# Fitting a minibinder to an HPt domain-containing protein

The surface this binder covers is built from helices, with nonpolar side chains lying among charged and small polar ones. It belongs to an HPt domain-containing protein from Sphingobacteriaceae, and a minibinder of 66 residues and four helices lies across it.

Target sequence: MISTSLDSLNKKKHFNTDRMFRYLGQDIETAKEILNMVLIELEVSLKTFEDYIFTNNLNGIKSTAHKLIGTSSSVGLIELSNIARKFESEPEFDPILINIYFSKIKKEVNFVVQLINNFLRYPSFS

Starting binder: MKKLRKLSKKQREKARFILSIFRDFFAPDFSGDAPKPPSEKKRRKFRAFLKFVKKDDDFEEFFKLL

Backbone model:
């Protein structure tokens, strides 16, 4: 019982469904539809980041991070939104820092994809 | 899960289009300590948009695949 409560709190740092429902309303069907589309966008975003990093396109990286902030925060992906905000806010290109932030984004995306897929299997308001 | 990997390029483009509209309606205001949720008017408008596209012939198949 206690571990379930701790797991719930840990998941809220990464995927806060209460926040998502405040944004979407109490509509599970709409939430499922949007989350399926978010999974597609997350996959596209990772590839887009790779392409822009390979071509040293800082404006492309920042634009991609900006879109990720809006999408992730709106569906309760709080930690991903925070990482993307830091990534967007870096004023200077530094290949080491860029790759560190991208690595953090990849890790968080992979983690929240698992949480989203679990929600899609077992949706609930809590 | 694996269903999303089976979507055609055109179906993935439909998903990205809907998300672009979603971001236009729900982009959070980061000026305060925490983002504020969108207004009820914006939520109603987005739900109406979804109802409209679900009845569109081009989008009907897309929503069946979700």
């Amino acid at each position: 019982m206690i571990s379930t409560s701790l797991d719930s709190l840990n998941k809220k740092k990464h995927f806060n469904t209460d926040r998502m429902f405040r944004y979407l309303g109490q509509d599970i069907e709409t939430a499922k539809e949007i989350l399926n589309m978010v999974l597609i966008e997350l996959e596209v975003s990772l590839k887009t980041f790779e392409d822009y990093i390979f071509t040293n396109n800082l404006n492309g990286i920042k634009s991609t991070a900006h879109k990720l902030i809006g999408t992730s925060s709106s569906v309760g992906l709080i930690e991903l939104s925070n990482i993307a905000r830091k990534f967007e806010s870096e004023p200077e290109f530094d290949p080491i820092l860029i790759n560190i932030y991208f690595s953090k984004i990849k890790k968080e995306v992979n983690f929240v994809v698992q949480l989203i897929n679990n929600f899609l299997r077992y949706p609930s308001f809590s | 899960m694996k269903k999303l990997r089976k979507l055609s390029k055109k179906q993935r483009e439909k998903a990205r289009f809907i998300l672009s509209i979603f971001r236009d309606f729900f982009a959070p205001d980061f000026s305060g300590d925490a983002p504020k949720p969108p207004s009820e008017k914006k939520r109603r408008k987005f739900r109406a948009f979804l109802k409209f596209v679900k009845k569109d012939d081009d989008f009907e198949e897309f929503f069946k695949l979700l």

Every structure and binding effect here, however believable, is a computed prediction and not a measurement. Each variant is made from the best design so far, called the reference, and compared with it. All mutations are in the binder.

## 1. G32E + F63E

What do two new glutamates do, G32E in a loop and F63E in helix 4? The variant ranks far worse, and the starting design remains the reference. Binder G32 has no lasting contact, while F63 rests against target E33 and M37. A charge beside that methionine is a plausible problem, but no reliable binding pose emerges and the two mutations cannot be separated.

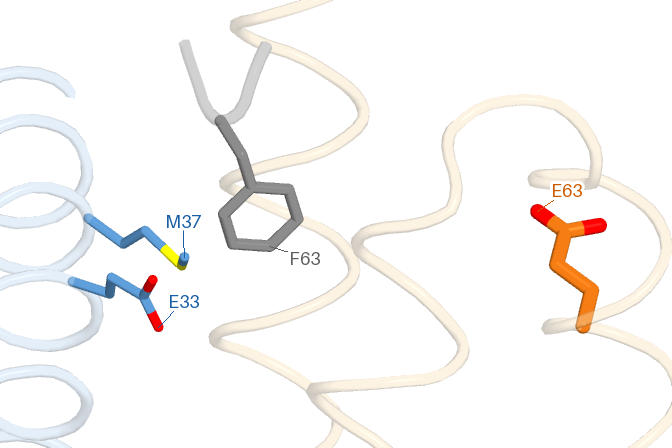
F63E is overlaid on the reference pose, with the old side chain gray, the new one orange, and target E33 and M37 blue. Each close-up shows one of several predicted models, with close polar atoms joined by dashes; only those that persist from model to model count as bonds in the text.

## 2. M1S + I18S

How does M1S + I18S fare, with serines at the chain's start and in helix 2? It ranks far worse. Binder M1 only grazes target N117, whereas I18 lies against target M37. The variant cannot be placed with confidence, perhaps because small, polar serine covers M37 poorly, though either mutation could contribute.

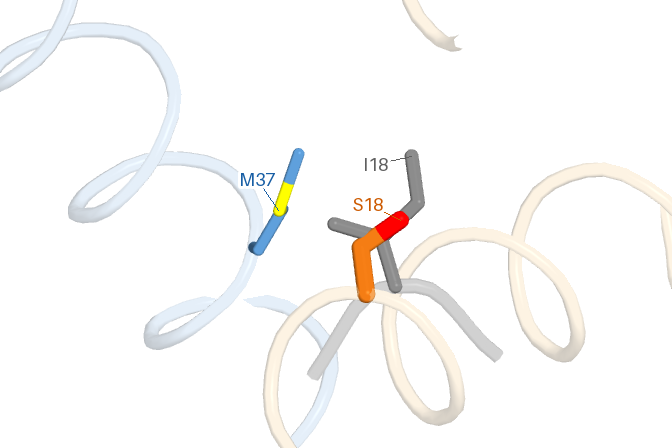
I18S is shown beside target M37.

## 3. F30S

What follows when F30S takes an aromatic ring out of the loop after helix 2? The ranking hardly moves, and the reference stays. Binder F30 only brushes target S73 and the serine finds no steady partner, so there seems to be little to lose.

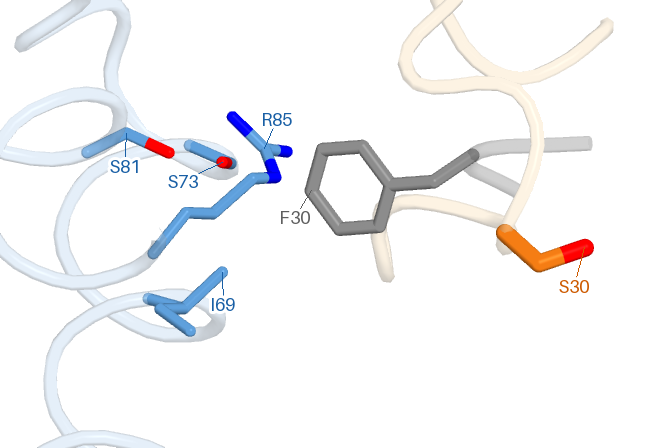
F30S appears with target I69, S73, S81 and R85.

## 4. F30Q + L66R

And F30Q + L66R, which also changes the binder's last residue? This pair ranks far worse. In the reference, binder F30 skims target S73 and L66 sits against target N36 and M37; the variant has no dependable pose. Since serine is tolerated at position 30, suspicion falls on the charged arginine, although it is not tested alone.

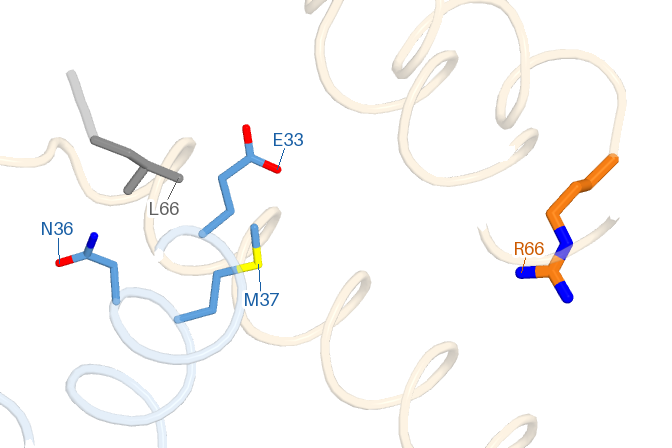
L66R is superimposed on the reference pose near target E33, N36 and M37.

## 5. I18V + F30R

Suppose I18V trims helix 2 while F30R adds a charge to the loop? The result ranks far worse, with no trustworthy pose. Valine is one carbon smaller than binder I18 and may cover target M37 less fully. Alternatively, arginine may suit the neighbourhood of target S73 less well than the lightly touching F30.

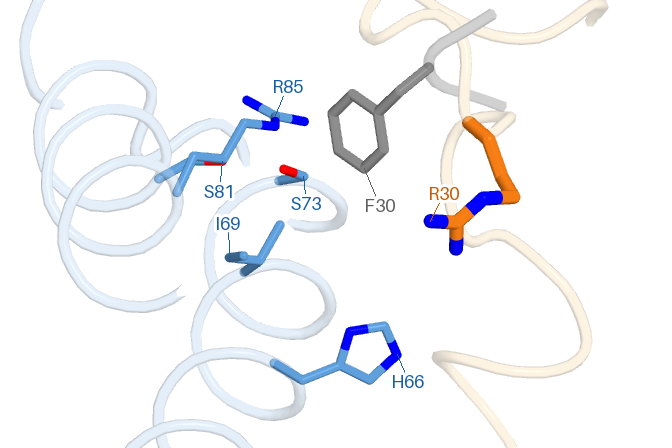
F30R is drawn with target H66, I69, S73, S81 and R85.

## 6. R23H + L66Q

Where does R23H + L66Q land, changing helix 2 and the tail? It ranks far worse than the reference. Binder R23 lies over target G70 and hydrogen-bonds to target T71, while binder L66 meets target N36 and M37. Histidine may lack the reach, or glutamine the nonpolar surface, but the variant's placement is too uncertain to tell.

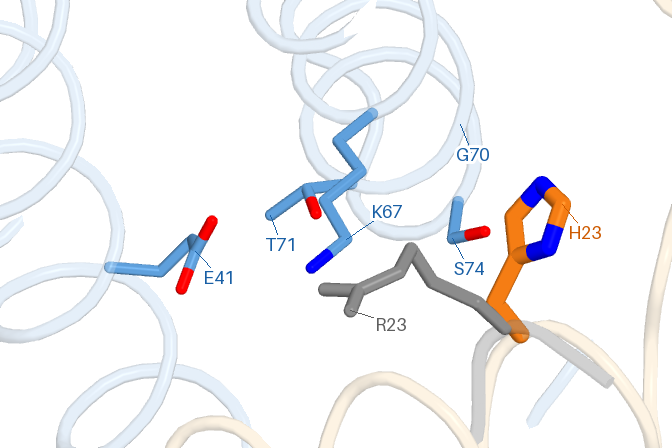
R23H is shown among target E41, K67, G70, T71 and S74.

## 7. R16L + R47K

What comes of replacing two arginines, with R16L in helix 2 and R47K in helix 3? The variant ranks far better and becomes the reference. Binder R16 forms a salt bridge with target E41; L16 instead nestles against target E41 and V44. Binder R47 scarcely reaches target L24 and D27, whereas K47 lies against D27 and forms a salt bridge with it.

Leucine can match both valine and the carbon stem of glutamate, and lysine supplies a new charge pair. Either or both may explain the gain.

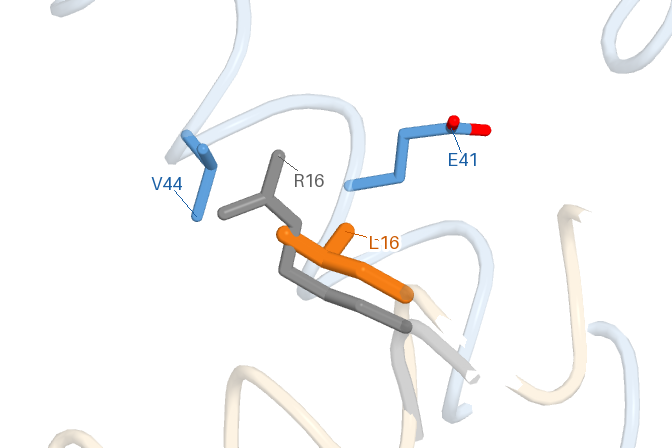
R16L faces target E41 and V44.

## 8. A34E

Does a negative charge in the loop, A34E, change anything? The variant ranks about the same and is not kept. Neither alanine nor glutamate holds a steady contact, as would suit a position facing solvent.

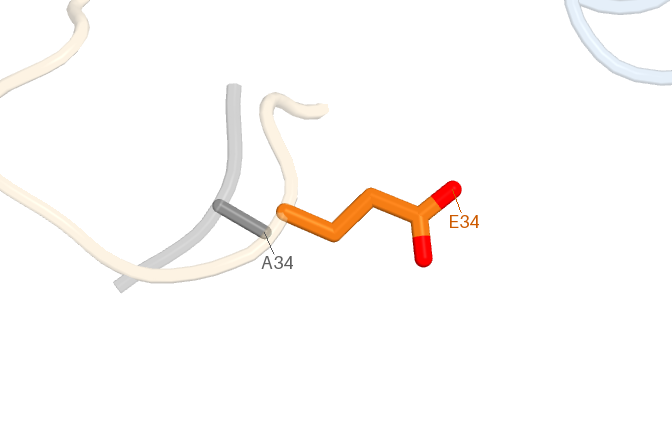
A34E is shown with no target residue near enough to draw.

## 9. F22L

What happens when F22L exchanges a ring for a branched side chain in helix 2? It ranks better and is carried forward. Binder F22 touches target L24, I34, S74 and V75, of which L22 keeps I34 and S74. Elsewhere, binder L66 trades target N36 for E33, and binder F26 loses a backbone hydrogen bond to target S74. Leucine may fit more easily, but these contacts do not explain the improvement.

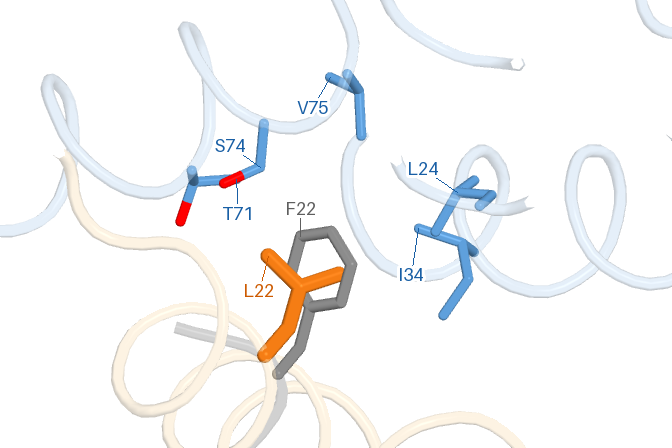
F22L appears among target L24, I34, T71, S74 and V75.

## 10. A34E

How does A34E behave in this new reference? Again the ranking is essentially level, and alanine stays. The glutamate now just reaches target R19, where alanine has no regular contact. Despite the opposite charges, the encounter seems too marginal to matter.

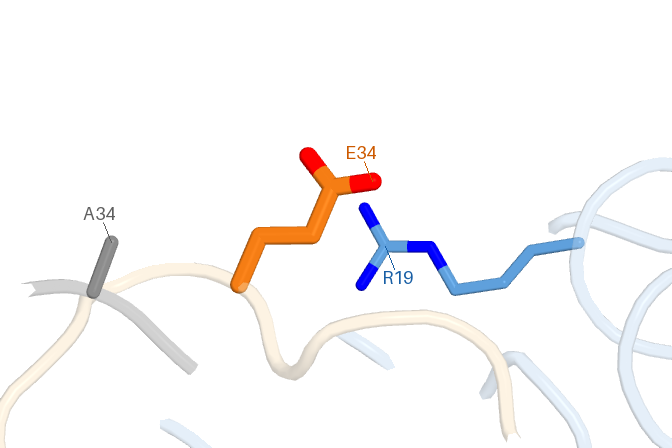
A34E is shown near target R19, with the old binder overlaid on the new pose.

## 11. R23W

What does tryptophan do in helix 2, as R23W? The variant ranks far worse. Binder R23 here forms a salt bridge with target E41, lies along target K67 and G70, and hydrogen-bonds to target T71. With tryptophan, no convincing pose is found. A rigid, uncharged ring probably cannot reproduce arginine's flexible reach and polar tip.

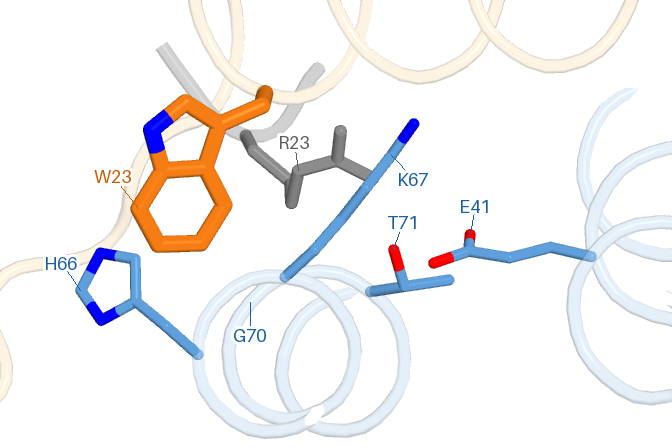
R23W is drawn with target E41, H66, K67, G70 and T71.

## 12. R23I + P28F

What about R23I together with the loop mutation P28F? This too ranks far worse, and its pose is unresolved. Isoleucine cannot make arginine's polar links to target E41 and T71, an explanation consistent with the histidine and tryptophan variants. Binder P28 only grazes target S73, but losing proline could also reshape the loop.

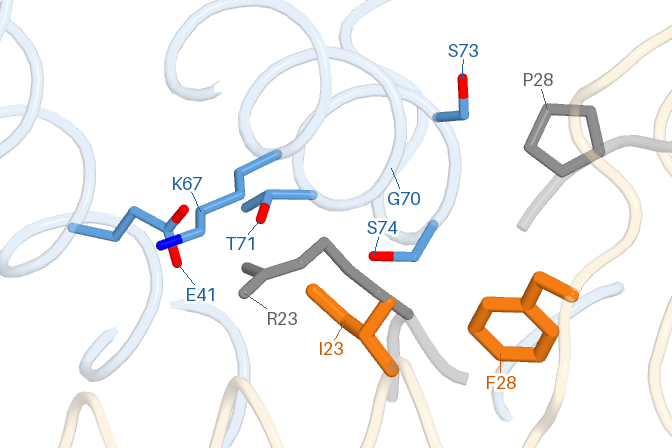
R23I + P28F is shown with target E41, K67, G70, T71, S73 and S74.

## 13. F26L + G32H

How does the binder respond to F26L at the end of helix 2 and G32H in the loop? The pair ranks better, giving a new reference. Binder F26 contacts target Y23 and S74, while L26 keeps only Y23. Position 32 has no steady partner before or after.

Nearby, binder A27 gains a backbone hydrogen bond to target S74, and binder P28 settles against target Y23 and S73. The smaller leucine may let the loop lie closer, though histidine could also play a part.

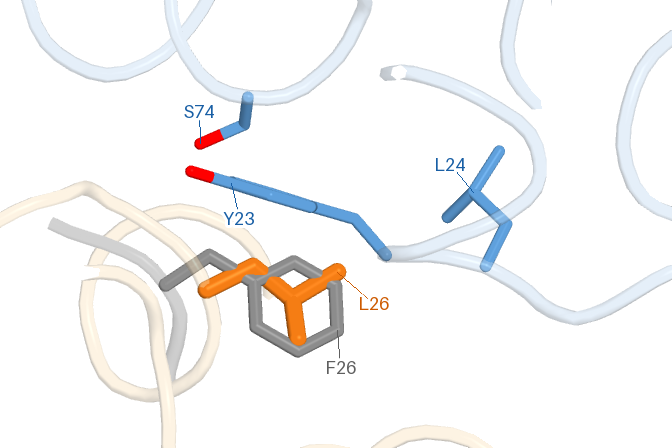
F26L appears beside target Y23, L24 and S74.

## 14. R12S

What if R12S shortens a side chain early in helix 2? It ranks worse. Binder R12 leans on target I40, which serine hardly reaches. Binder L16 also loses target V44, and binder A27 loses its hydrogen bond to target S74. Arginine's long carbon stem probably serves as a nonpolar contact here.

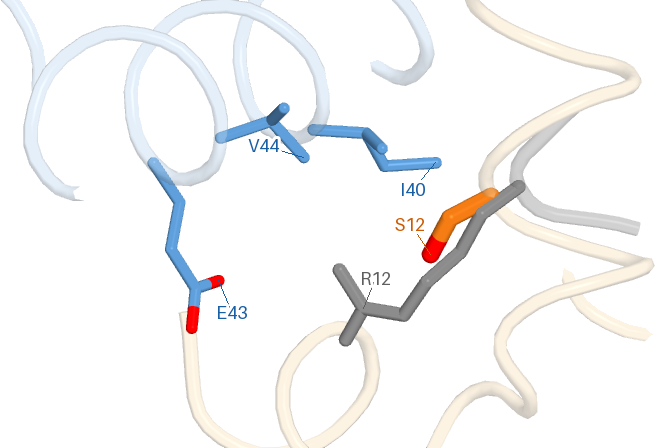
R12S is shown with target I40, E43 and V44.

## 15. F62I

How does one nonpolar residue compare with another in helix 4, as in F62I? Isoleucine ranks far worse. Binder F62 presses on target M37, but I62 has no lasting contact. Binder L66 also leaves M37, and binder A27 loses its links to target G70 and S74. The ring's reach may help seat the whole binder.

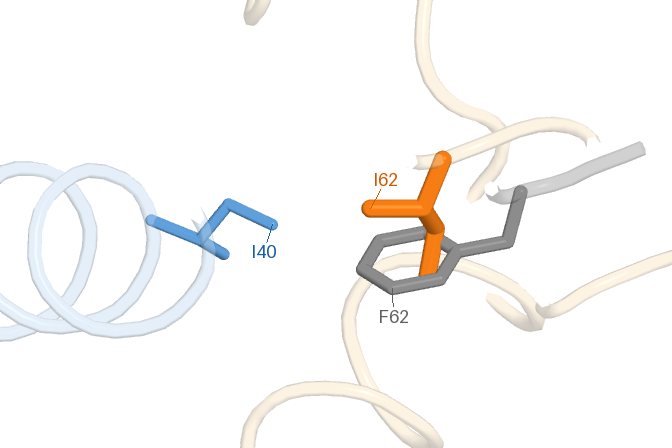
F62I is drawn near target I40, with the old binder superimposed on the new pose.

## 16. L50Y + F63Y

What do two tyrosines bring, L50Y in helix 3 and F63Y in helix 4? Together they rank far worse. Binder L50 touches target I34, and Y50 adds target T30 and M37 plus a hydrogen bond to target E33. Yet binder Y63 only skims M37, where F63 covers both E33 and M37. Binder M1 also gains target L39, while binder A15 loses target I40. The bulkier pair may crowd the site around M37, but neither mutation can be blamed alone.

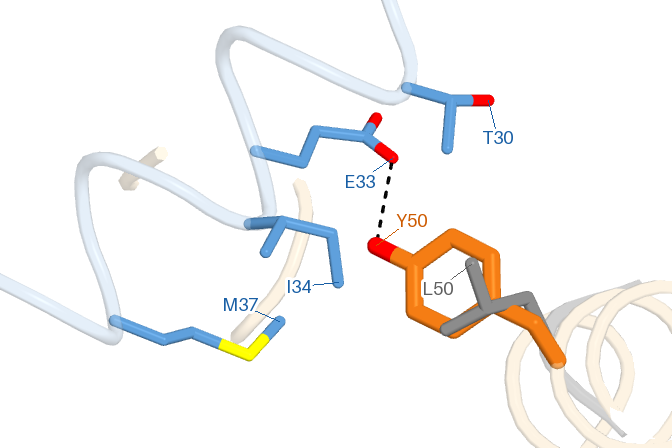
L50Y appears with target T30, E33, I34 and M37.

## 17. R5Q + P38T

And R5Q in helix 1 with P38T in the loop? The variant ranks far worse. Binder R5 brushes target E43 and binder P38 rests on target Y23; neither replacement holds a contact. Binder L22, L26 and K47 gain contacts, but L16 loses target V44 and A27 loses its links to target G70 and S74. Proline's rigidity may organize the loop, although R5Q cannot be excluded.

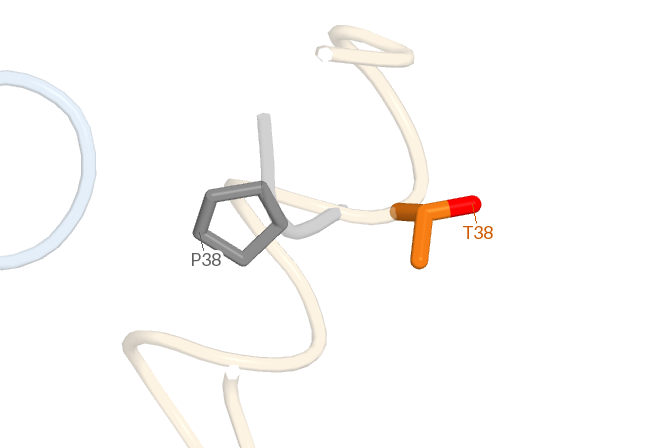
P38T is shown with the old binder overlaid on the new pose and no target residue close enough to draw.

## 18. A27G

What is the effect of removing one methyl group from the loop with A27G? It ranks far worse. Binder A27 fits against target G70 and makes a backbone hydrogen bond to target S74, while glycine merely grazes S74. Binder P28, F30 and P37 lose target S73, R85 and Y23 respectively, though binder F62 gains target I40. Glycine probably both removes a close contact and loosens the loop.

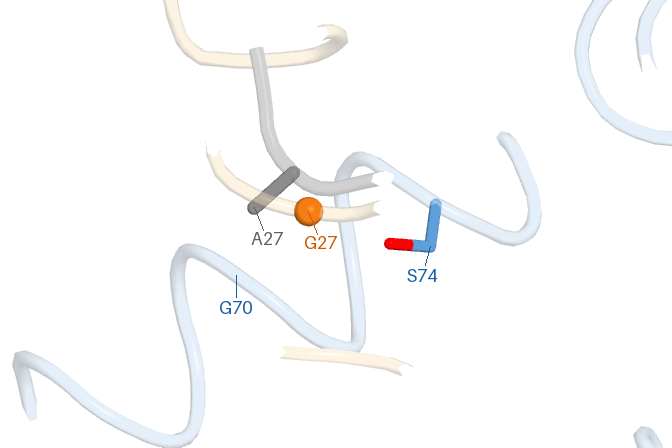
A27G is drawn beside target G70 and S74.

## 19. L4A + F30L

How do smaller side chains fare in L4A + F30L, in helix 1 and the loop? They rank about level with the reference, which is retained. Binder L4 touches target N36, L39 and I40, and A4 keeps only I40. Binder F30 touches target I69, S73 and R85, and L30 keeps only I69. Binder R43 also loses its hydrogen bond to the backbone of target R22. The lost contacts appear dispensable, unless the mutations offset each other.

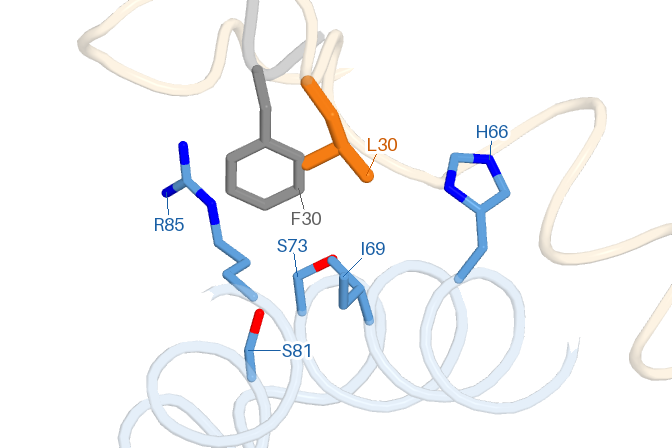
F30L appears with target H66, I69, S73, S81 and R85.

## What this target wants from a binder

The best design is variant 13, carrying R16L + F22L + F26L + G32H + R47K. It ranks far better than the start, and its interface is predicted with confidence.

Final binder: MKKLRKLSKKQREKALFILSILRDFLAPDFSHDAPKPPSEKKRRKFKAFLKFVKKDDDFEEFFKLL

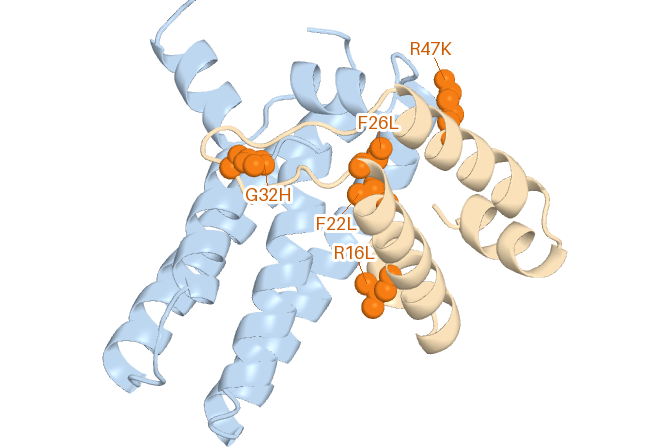
The final complex shows the target in pale blue and the binder in pale orange, with side chains that differ from the start as orange spheres.

The predictions favor nonpolar cover over target I34, M37 and I40. Binder I18, L19, F62, F63 and L66 surround M37, with phenylalanine preferred to isoleucine at 62. Leucine is preferred to phenylalanine at binder position 22, against I34, and a long side chain at 12 reaches I40. Binder L16 against target V44 and binder K47 beside target D27 are favored as a pair.

They also favor arginine at binder position 23, linking target E41 and T71, and a closely fitted loop. There binder A27 meets target G70 and S74, while binder L26, P28, P37 and P38 gather around target Y23. Binder positions 4, 30 and 34 appear more forgiving.

The predictions argue against replacing binder R23 or putting glycine at 27. Less directly, because those mutations come in pairs, they also discourage removing binder P28 or P38 and bringing polar or charged side chains against target M37.